# Side-chain replacements in a nanobody against a PhiH1 repressor-like protein

The site on this PhiH1 repressor-like protein from Halobacteria poses a mixed chemical problem. Its strands and loops place hydrophobic side chains beside charged groups and exposed backbone, so a binder must cover nonpolar surface while satisfying the polar atoms it shields from water.

Target sequence, possibly a single domain: MRLSGDFMVICDERILEYLSENETGTPKQMEDSGLVRFSRSYITQRAKVLLNHGMLRHLGNGVYTLSEEGQQYLDGELDAATLEPKEE

Starting nanobody: QVQLVESGGGMVQPGGSLRLSCAASGFTFSSYEMSWVRRAPGKGPEWVSYINDDGSLKLYADSVKGRFTISRDNAKNTLYLQMNSLKPEDTALYYCARLHQRLPEYDYWGQGTQVTVSS

Structure prediction before any mutation:
Amino acid sequence: MRLSGDFMVICDERILEYLSENETGTPKQMEDSGLVRFSRSYITQRAKVLLNHGMLRHLGNGVYTLSEEGQQYLDGELDAATLEPKEE
Amino acid sequence: QVQLVESGGGMVQPGGSLRLSCAASGFTFSSYEMSWVRRAPGKGPEWVSYINDDGSLKLYADSVKGRFTISRDNAKNTLYLQMNSLKPEDTALYYCARLHQRLPEYDYWGQGTQVTVSS
């Protein structure tokens, strides 16, 4: 069972699932796949939130992959409520 | 000053191989994740490959999987890209790029090394 944090929305789940299945991806690729059914701009916004909470790794040029924490969340091994956004 | 200097490009026939190098200086190379990015004529940058700081995680764009291999030698402050089975569509200026430690962007890259694949 996944333990979501208050910061999370349904688009976040679709992004994490996409990356678990495809290893890497851009917001454009996620949108084009039909698997993340939100606008590219919204996917971009949510990917940045997930990155800020340590659930994604950014590989440059808009490419993301799951962090260890992101994979643990999908596997039900991490309570996302314990994740804190990076300090500014 | 941070410097990244790419080398090893050249002209090869389809099916050929090249090994690119990126010499890093002016920073603690072993503390940074790195990527190779290429820019074909008239096109924007395209991510090619990524390697984490100790080399334990390597990722590739679908277009190069099985043909390209990224590696690093932290003792020599050098990043590598082994390119096998080269195709004309691999023709591009290849850059090594340093990932920013906090922001979702590259903060430095070099001038690039040209790879040209033609018959």
């Amino acid at each position: 069972m996944r333990l979501s944090g208050d910061f999370m929305v349904i688009c976040d789940e679709r992004i994490l699932e996409y990356l678990s299945e495809n290893e890497t991806g851009t917001p454009k690729q996620m949108e084009d796949s039909g698997l993340v059914r939100f606008s590219r701009s919204y996917i971009t916004q949510r990917a940045k939130v997930l990155l800020n909470h340590g659930m994604l790794r950014h590989l440059g040029n808009g490419v993301y992959t799951l962090s260890e924490e992101g994979q643990q969340y999908l596997d039900g091994e991490l309570d996302a409520a314990t994740l804190e956004p990076k300090e500014e | 000053q941070v410097q990244l200097v790419e080398s090893g490009g050249g002209m090869v026939q389809p099916g050929g191989s090249l090994r690119l190098s990126c010499a890093a200086s002016g920073f603690t190379f072993s503390s940074y994740e790195m990527s190779w990015v290429r820019r074909a004529p008239g096109k924007g940058p395209e991510w090619v490959s990524y390697i984490n700081d100790d080399g334990s995680l390597k990722l590739y764009a679908d277009s190069v999987k099985g043909r390209f291999t990224i590696s690093r030698d932290n003792a020599k402050n050098t990043l590598y890209l082994q390119m096998n089975s080269l195709k004309p569509e691999d023709t591009a200026l290849y850059y090594c790029a340093r990932l920013h430690q906090r922001l979702p962007e590259y903060d430095y890259w070099g001038q690039g090394t040209q790879v040209t694949v033609s018959s």

All structures and changes in binding described here are computational predictions, not laboratory measurements. Numbering is sequential along each chain rather than by an antibody scheme, and residues belong to the binder unless marked as the target's.

## 1. Tyr50 to Pro and Tyr106 to Arg

Tyr50 in CDR2 hydrogen-bonds to target Arg57 and rests against target Leu59. Tyr106 in CDR3 hydrogen-bonds to the target's Leu59 backbone and covers its Gly60 and Asn61. The variant scores far below the starting design, which remains the incumbent, or best so far. No reliable pose emerges, and the two replacements cannot be judged separately.

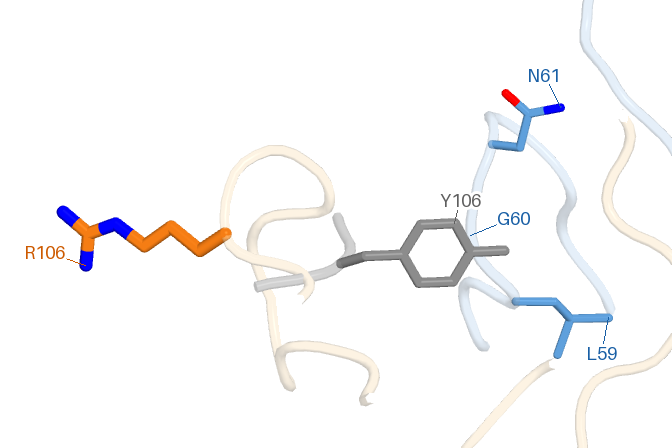
Tyr106 to Arg is overlaid on the earlier pose, with the old side chain gray, the new one orange, and target Leu59, Gly60 and Asn61 blue. In every panel, a dashed line is a polar contact in that particular model; a bond that most other predictions lack is treated as absent in the text.

## 2. Glu105 to His

Glu105 in CDR3 only grazes target His58. With histidine here, the design scores below the incumbent. Its placement is uncertain, and so slight an original contact does not explain the drop, although losing the negative charge may matter.

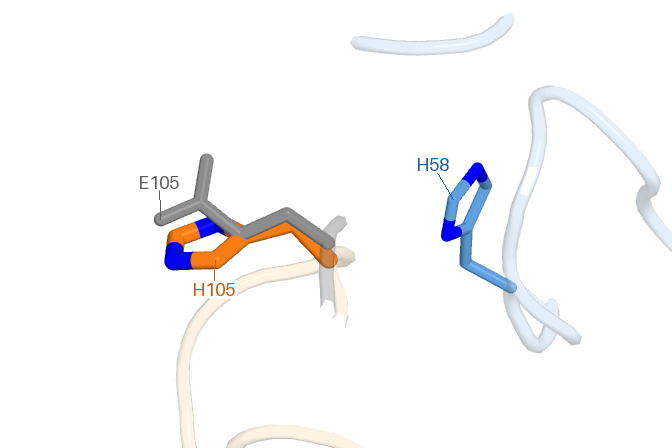
Glu105 to His is overlaid on the earlier pose beside target His58.

## 3. His100 to Asn and Pro104 to His

In CDR3, His100 has no stable target contact, while Pro104 lies against target Leu51 and His58 and hydrogen-bonds to the latter through its backbone. This variant scores above the incumbent, and both replacements are kept. Asn100 and His104 reproduce the old contact pattern, but Glu105 gains a hydrogen bond to the target's Asn61 backbone. The benefit may come indirectly from loop shape.

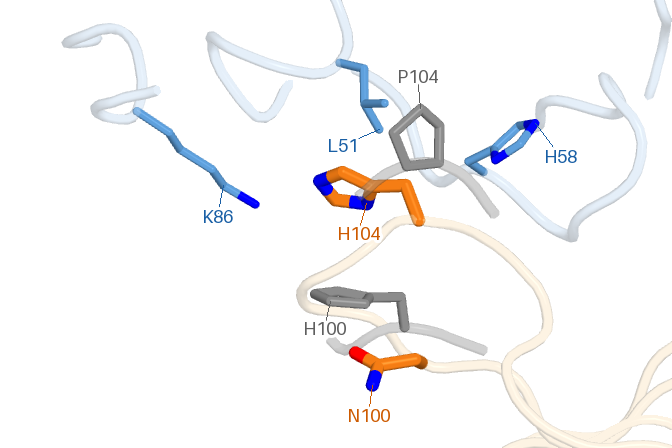
Pro104 to His and His100 to Asn appear with target Leu51, His58 and Lys86.

## 4. Leu99 to Val and His104 to Gly

Leu99 in CDR3 rests on target Leu59, and His104 on target Leu51 and His58. Shrinking both leaves the score about level with the incumbent, which stays. Val99 makes only light contact, and Gly104 keeps just the backbone hydrogen bond. Gln101 now touches target His58 and bonds to its backbone, perhaps offsetting the reduced packing and the loss of Glu105's hydrogen bond.

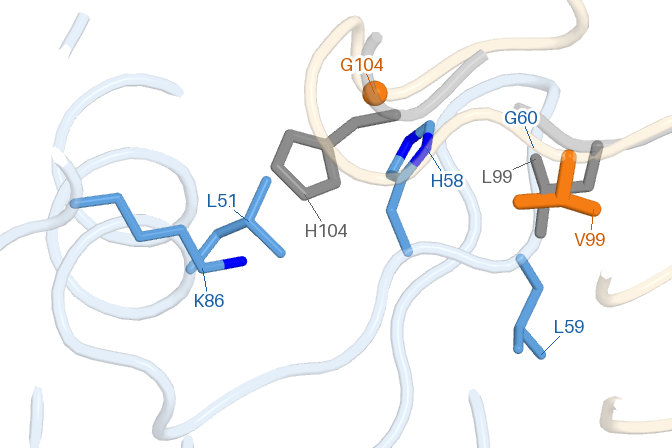
His104 to Gly and Leu99 to Val appear with target Leu51, His58, Leu59 and Gly60.

## 5. His104 to Ala

This replacement removes the ring that meets target Leu51 and His58. The score hardly moves, and the incumbent stands. Ala104 still touches target His58, which Gln101 also engages, while Trp47 leaves target Thr24 and Glu105 loses its hydrogen bond. The ring appears dispensable in this background.

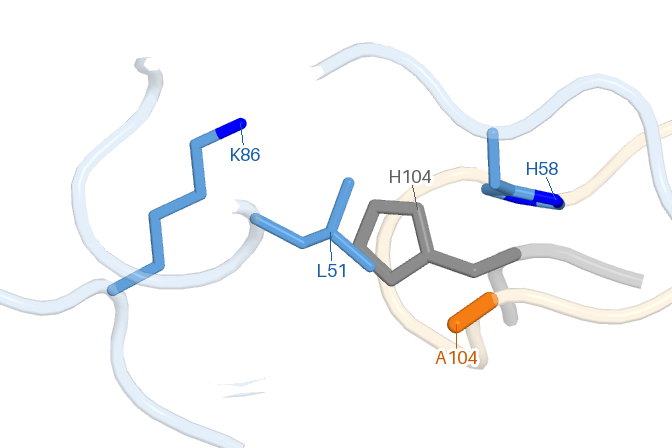
His104 to Ala is shown near target Leu51, His58 and Lys86.

## 6. His104 to Trp

The same histidine, against target Leu51 and His58, gives way to a larger aromatic group. The variant scores on a par with the incumbent and is not kept. Trp104 preserves the contacts and also reaches target Asn52, suggesting that there is room for bulk but little reward for it.

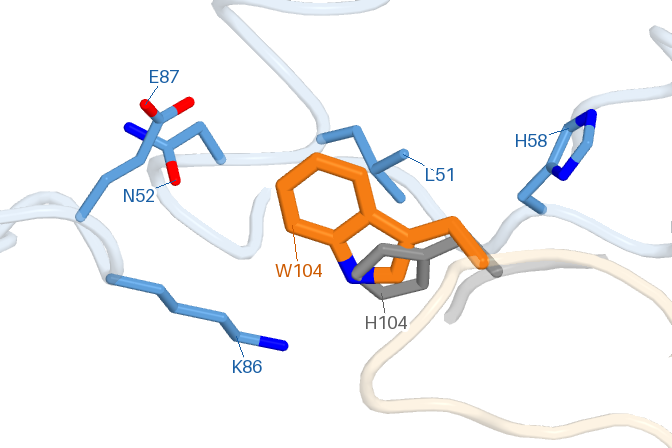
His104 to Trp is shown with target Leu51, Asn52, His58, Lys86 and Glu87.

## 7. Glu105 to Asp

Glu105, hydrogen-bonded to the target's Asn61 backbone, is shortened by one methylene. The result roughly matches the incumbent, so glutamate stays. Asp105 merely brushes target His58, Gly60 and Asn61, which suggests that the hydrogen bond contributes little.

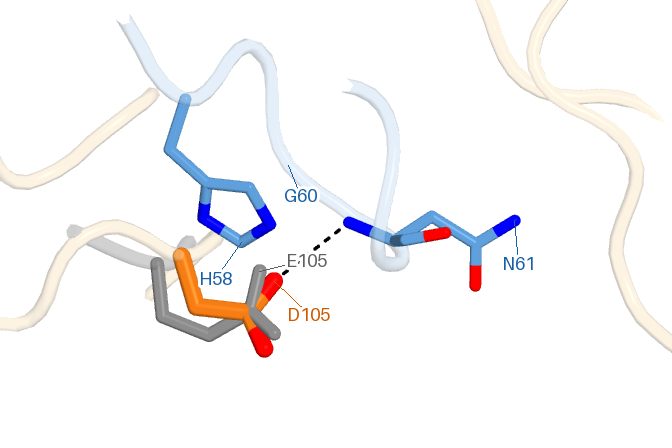
Glu105 to Asp is drawn beside target His58, Gly60 and Asn61.

## 8. Leu99 to Val

Leu99, which contacts target Leu59, is now replaced alone. The variant scores above the incumbent and succeeds it. Val99 only skims target His58 and Leu59, but Gln101 settles against the target's Arg57 and His58 and bonds to its His58 backbone. His104 loses its packing against target His58, and Glu105 its hydrogen bond. The smaller side chain probably lets CDR3 reseat, a benefit that Gly104 apparently cancels in variant 4.

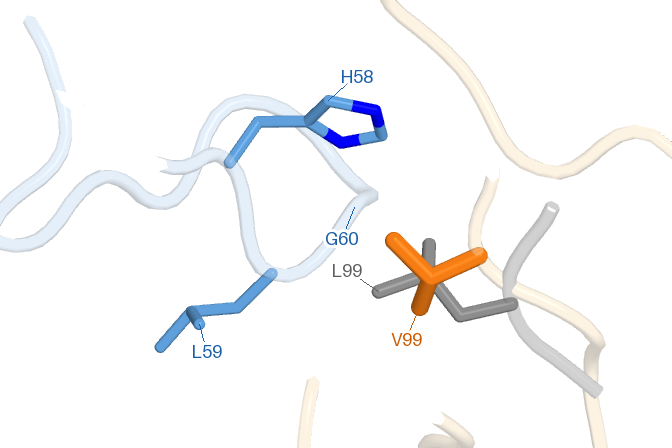
Leu99 to Val is drawn with target His58, Leu59 and Gly60.

## 9. Ser35 to Val

Ser35 in CDR1 hydrogen-bonds to the target's Leu59 backbone. Valine scores far below the incumbent, and the complex cannot be modelled with confidence. A branched hydrocarbon cannot replace the hydroxyl's bond and may also crowd the target's strand.

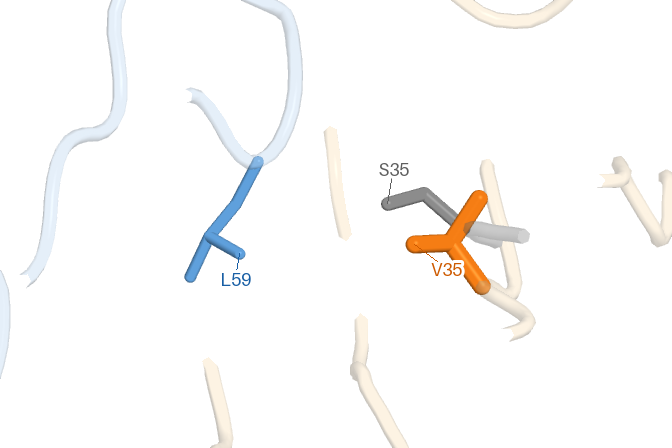
Ser35 to Val appears beside target Leu59.

## 10. Glu33 to Asp and Arg102 to Ser

Glu33 in CDR1 forms a salt bridge with target Arg57, while Arg102 in CDR3 grazes target Glu87 and Glu88. Together, the replacements score far below the incumbent. Asp33 keeps the bridge, and Ser102 has no lasting contact. Framework Pro45 loses its packing against target Asn61, and a backbone bond to target His58 passes from Leu103 to Glu105. Either the shorter acid or the lost positive charge could be shifting the fit.

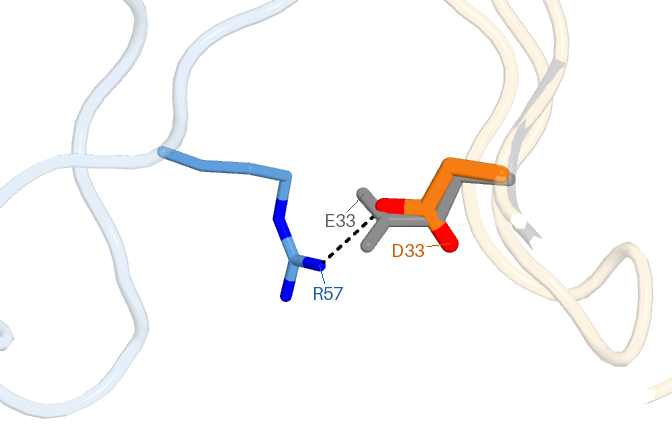
Glu33 to Asp appears beside target Arg57.

## 11. Ser35 to Ile and Glu105 to Arg

Ser35 bonds to the target's Leu59 backbone, and Glu105 now lightly touches target His58. This pair scores far below the incumbent and yields no dependable pose. Variant 9 suggests that losing the serine could suffice, though the charge reversal may contribute.

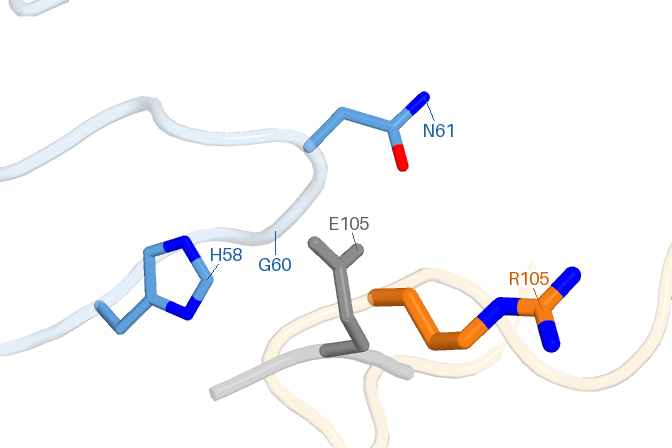
Glu105 to Arg is shown with target His58, Gly60 and Asn61.

## 12. Lys58 to Arg and His104 to Pro

Lys58 in CDR2 has no persistent target contact, while His104 now lies against target Lys48 and Leu51. The variant scores about the same as the incumbent and is set aside. Arg58 also finds no partner, and Pro104 just grazes target His58, so the histidine's packing again seems expendable.

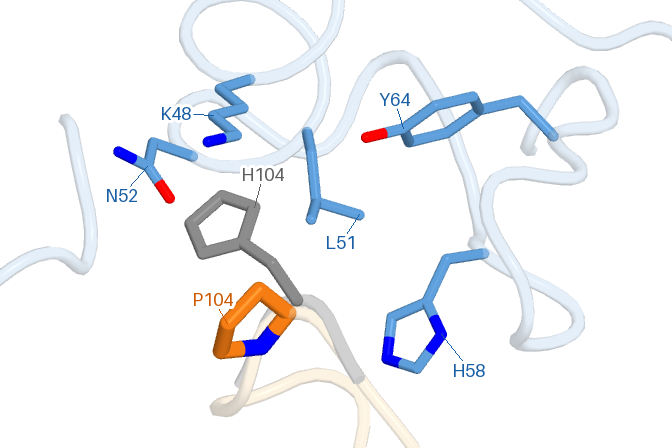
His104 to Pro is shown among target Lys48, Leu51, Asn52, His58 and Tyr64.

## 13. Arg102 to Leu and His104 to Pro

Arg102 brushes target Glu87 and Glu88, and His104 meets target Lys48 and Leu51. Replacing both leaves the score essentially unchanged, and neither is kept. Leu102 makes no stable contact, and Pro104 scarcely reaches target His58. The arginine thus looks optional, which points tentatively to Asp33 as the problem in variant 10.

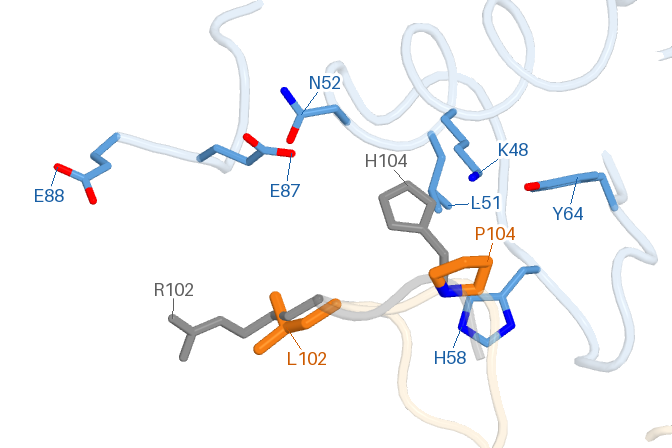
His104 to Pro and Arg102 to Leu appear with target residues including Lys48, Leu51, His58, Glu87 and Glu88.

## 14. Arg102 to Thr and Tyr106 to Leu

Arg102 skims target Glu87 and Glu88, while Tyr106 covers target Leu59, Gly60 and Asn61 and bonds to the backbone of the first. The variant scores far below the incumbent. Thr102 grazes target Lys86 and Glu87, and Leu106 retains only target Gly60. Gln101 loses its hydrogen bond and its contact with target Arg57, and binder Leu59 leaves target Thr24. This wider loosening may explain the drop, but neither replacement is isolated.

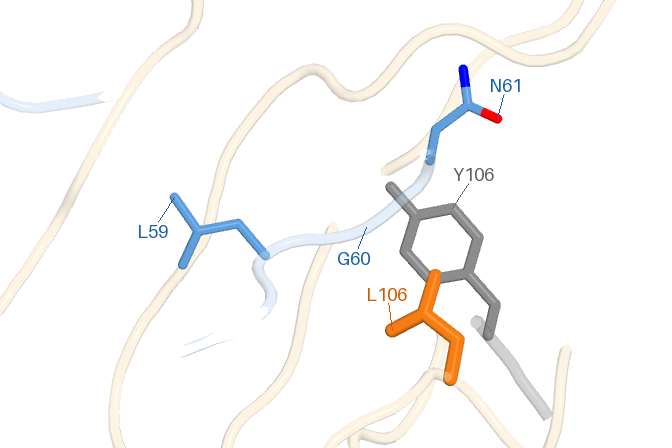
Tyr106 to Leu is drawn with target Leu59, Gly60 and Asn61.

## 15. Val99 to Lys and Tyr106 to His

Val99 lightly touches target His58 and Leu59, and Tyr106 spans target Leu59 through Asn61. The score falls far below the incumbent's, with no trustworthy pose. Burying a long, charged lysine near target Leu59 is a plausible cause, although His106 may share responsibility.

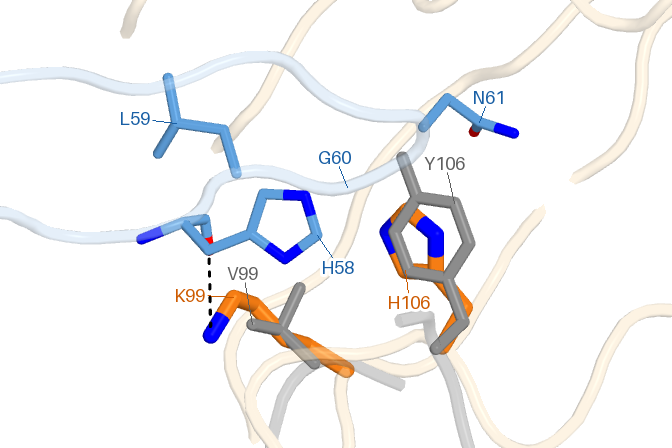
Tyr106 to His and Val99 to Lys appear with target His58, Leu59, Gly60 and Asn61.

## 16. His104 to Pro and Tyr106 to Asn

His104 rests on target Lys48 and Leu51, while Tyr106 covers target Leu59 through Asn61 and bonds to the backbone there. The variant scores above the incumbent and replaces it. Asn106 has no stable target contact, yet Pro104 nestles among target Lys48, Leu51, His58 and Tyr64. Val37 reaches target Asn61, and Trp47 and Tyr50 gain hydrogen bonds to the target's Leu59 backbone and Arg57, respectively. Binder Leu59 leaves target Glu23 and Thr24, and Gln101 leaves target Arg57. Because variants 12 and 13 carry Pro104 without gain, Asn106 may allow a new fit that proline complements, though it is never tested alone.

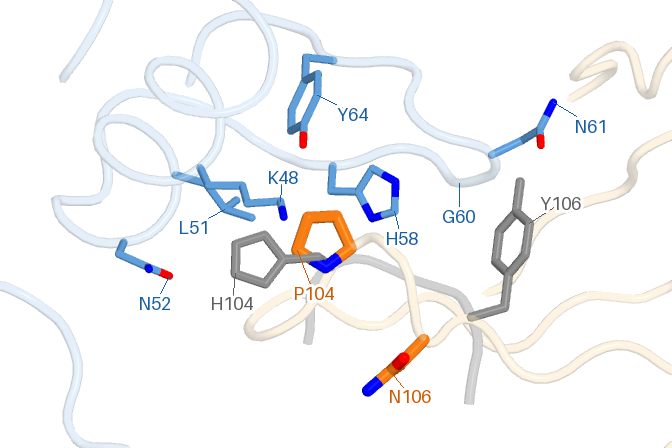
His104 to Pro and Tyr106 to Asn appear with target Lys48, Leu51, Asn52, His58, Gly60, Asn61 and Tyr64.

## The resulting design and the site's preferences

Variant 16 is the overall best, scoring far above the start with a confidently predicted interface. It carries Leu99 to Val, His100 to Asn and Tyr106 to Asn, with position 104 restored to proline.

Final sequence: QVQLVESGGGMVQPGGSLRLSCAASGFTFSSYEMSWVRRAPGKGPEWVSYINDDGSLKLYADSVKGRFTISRDNAKNTLYLQMNSLKPEDTALYYCARVNQRLPENDYWGQGTQVTVSS

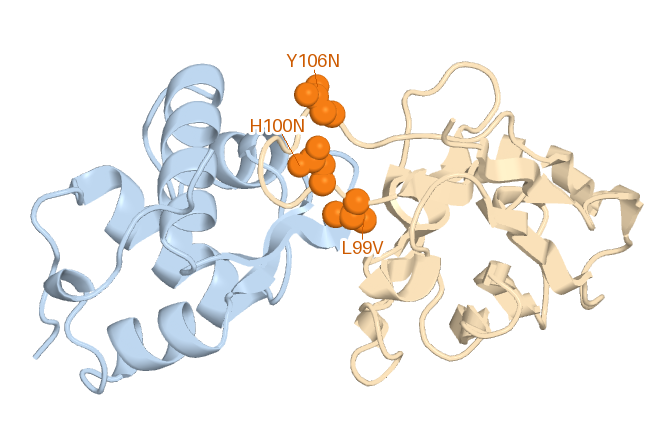
The whole final complex shows the target in pale blue and the binder in pale orange, with side chains that differ from the start as orange spheres.

The predictions favor a binder that surrounds target Leu59 with nonpolar groups, here Trp47, Tyr50, its own Leu59 and Val99. Ser35, Trp47, Gln101 and Asp107 hydrogen-bond to the nearby target backbone, and framework Val37, Pro45 and Trp109 enclose target Asn61. Glu33, Lys65 and Glu105 supply complementary charges for target Arg57, Glu23 and Lys48, respectively.

At the positions varied, predicted binding is best with a small hydroxyl at 35, a compact hydrophobe at 99, an acid at 105 and, less certainly, glutamate at 33. Position 104 tolerates many sizes, with proline favored alongside Asn106. The predictions argue against branched hydrocarbons at 35 and histidine at 105. Proline at 50, lysine at 99, arginine at 105, and arginine, leucine or histidine at 106 also warrant caution, although each is tested only as part of a pair.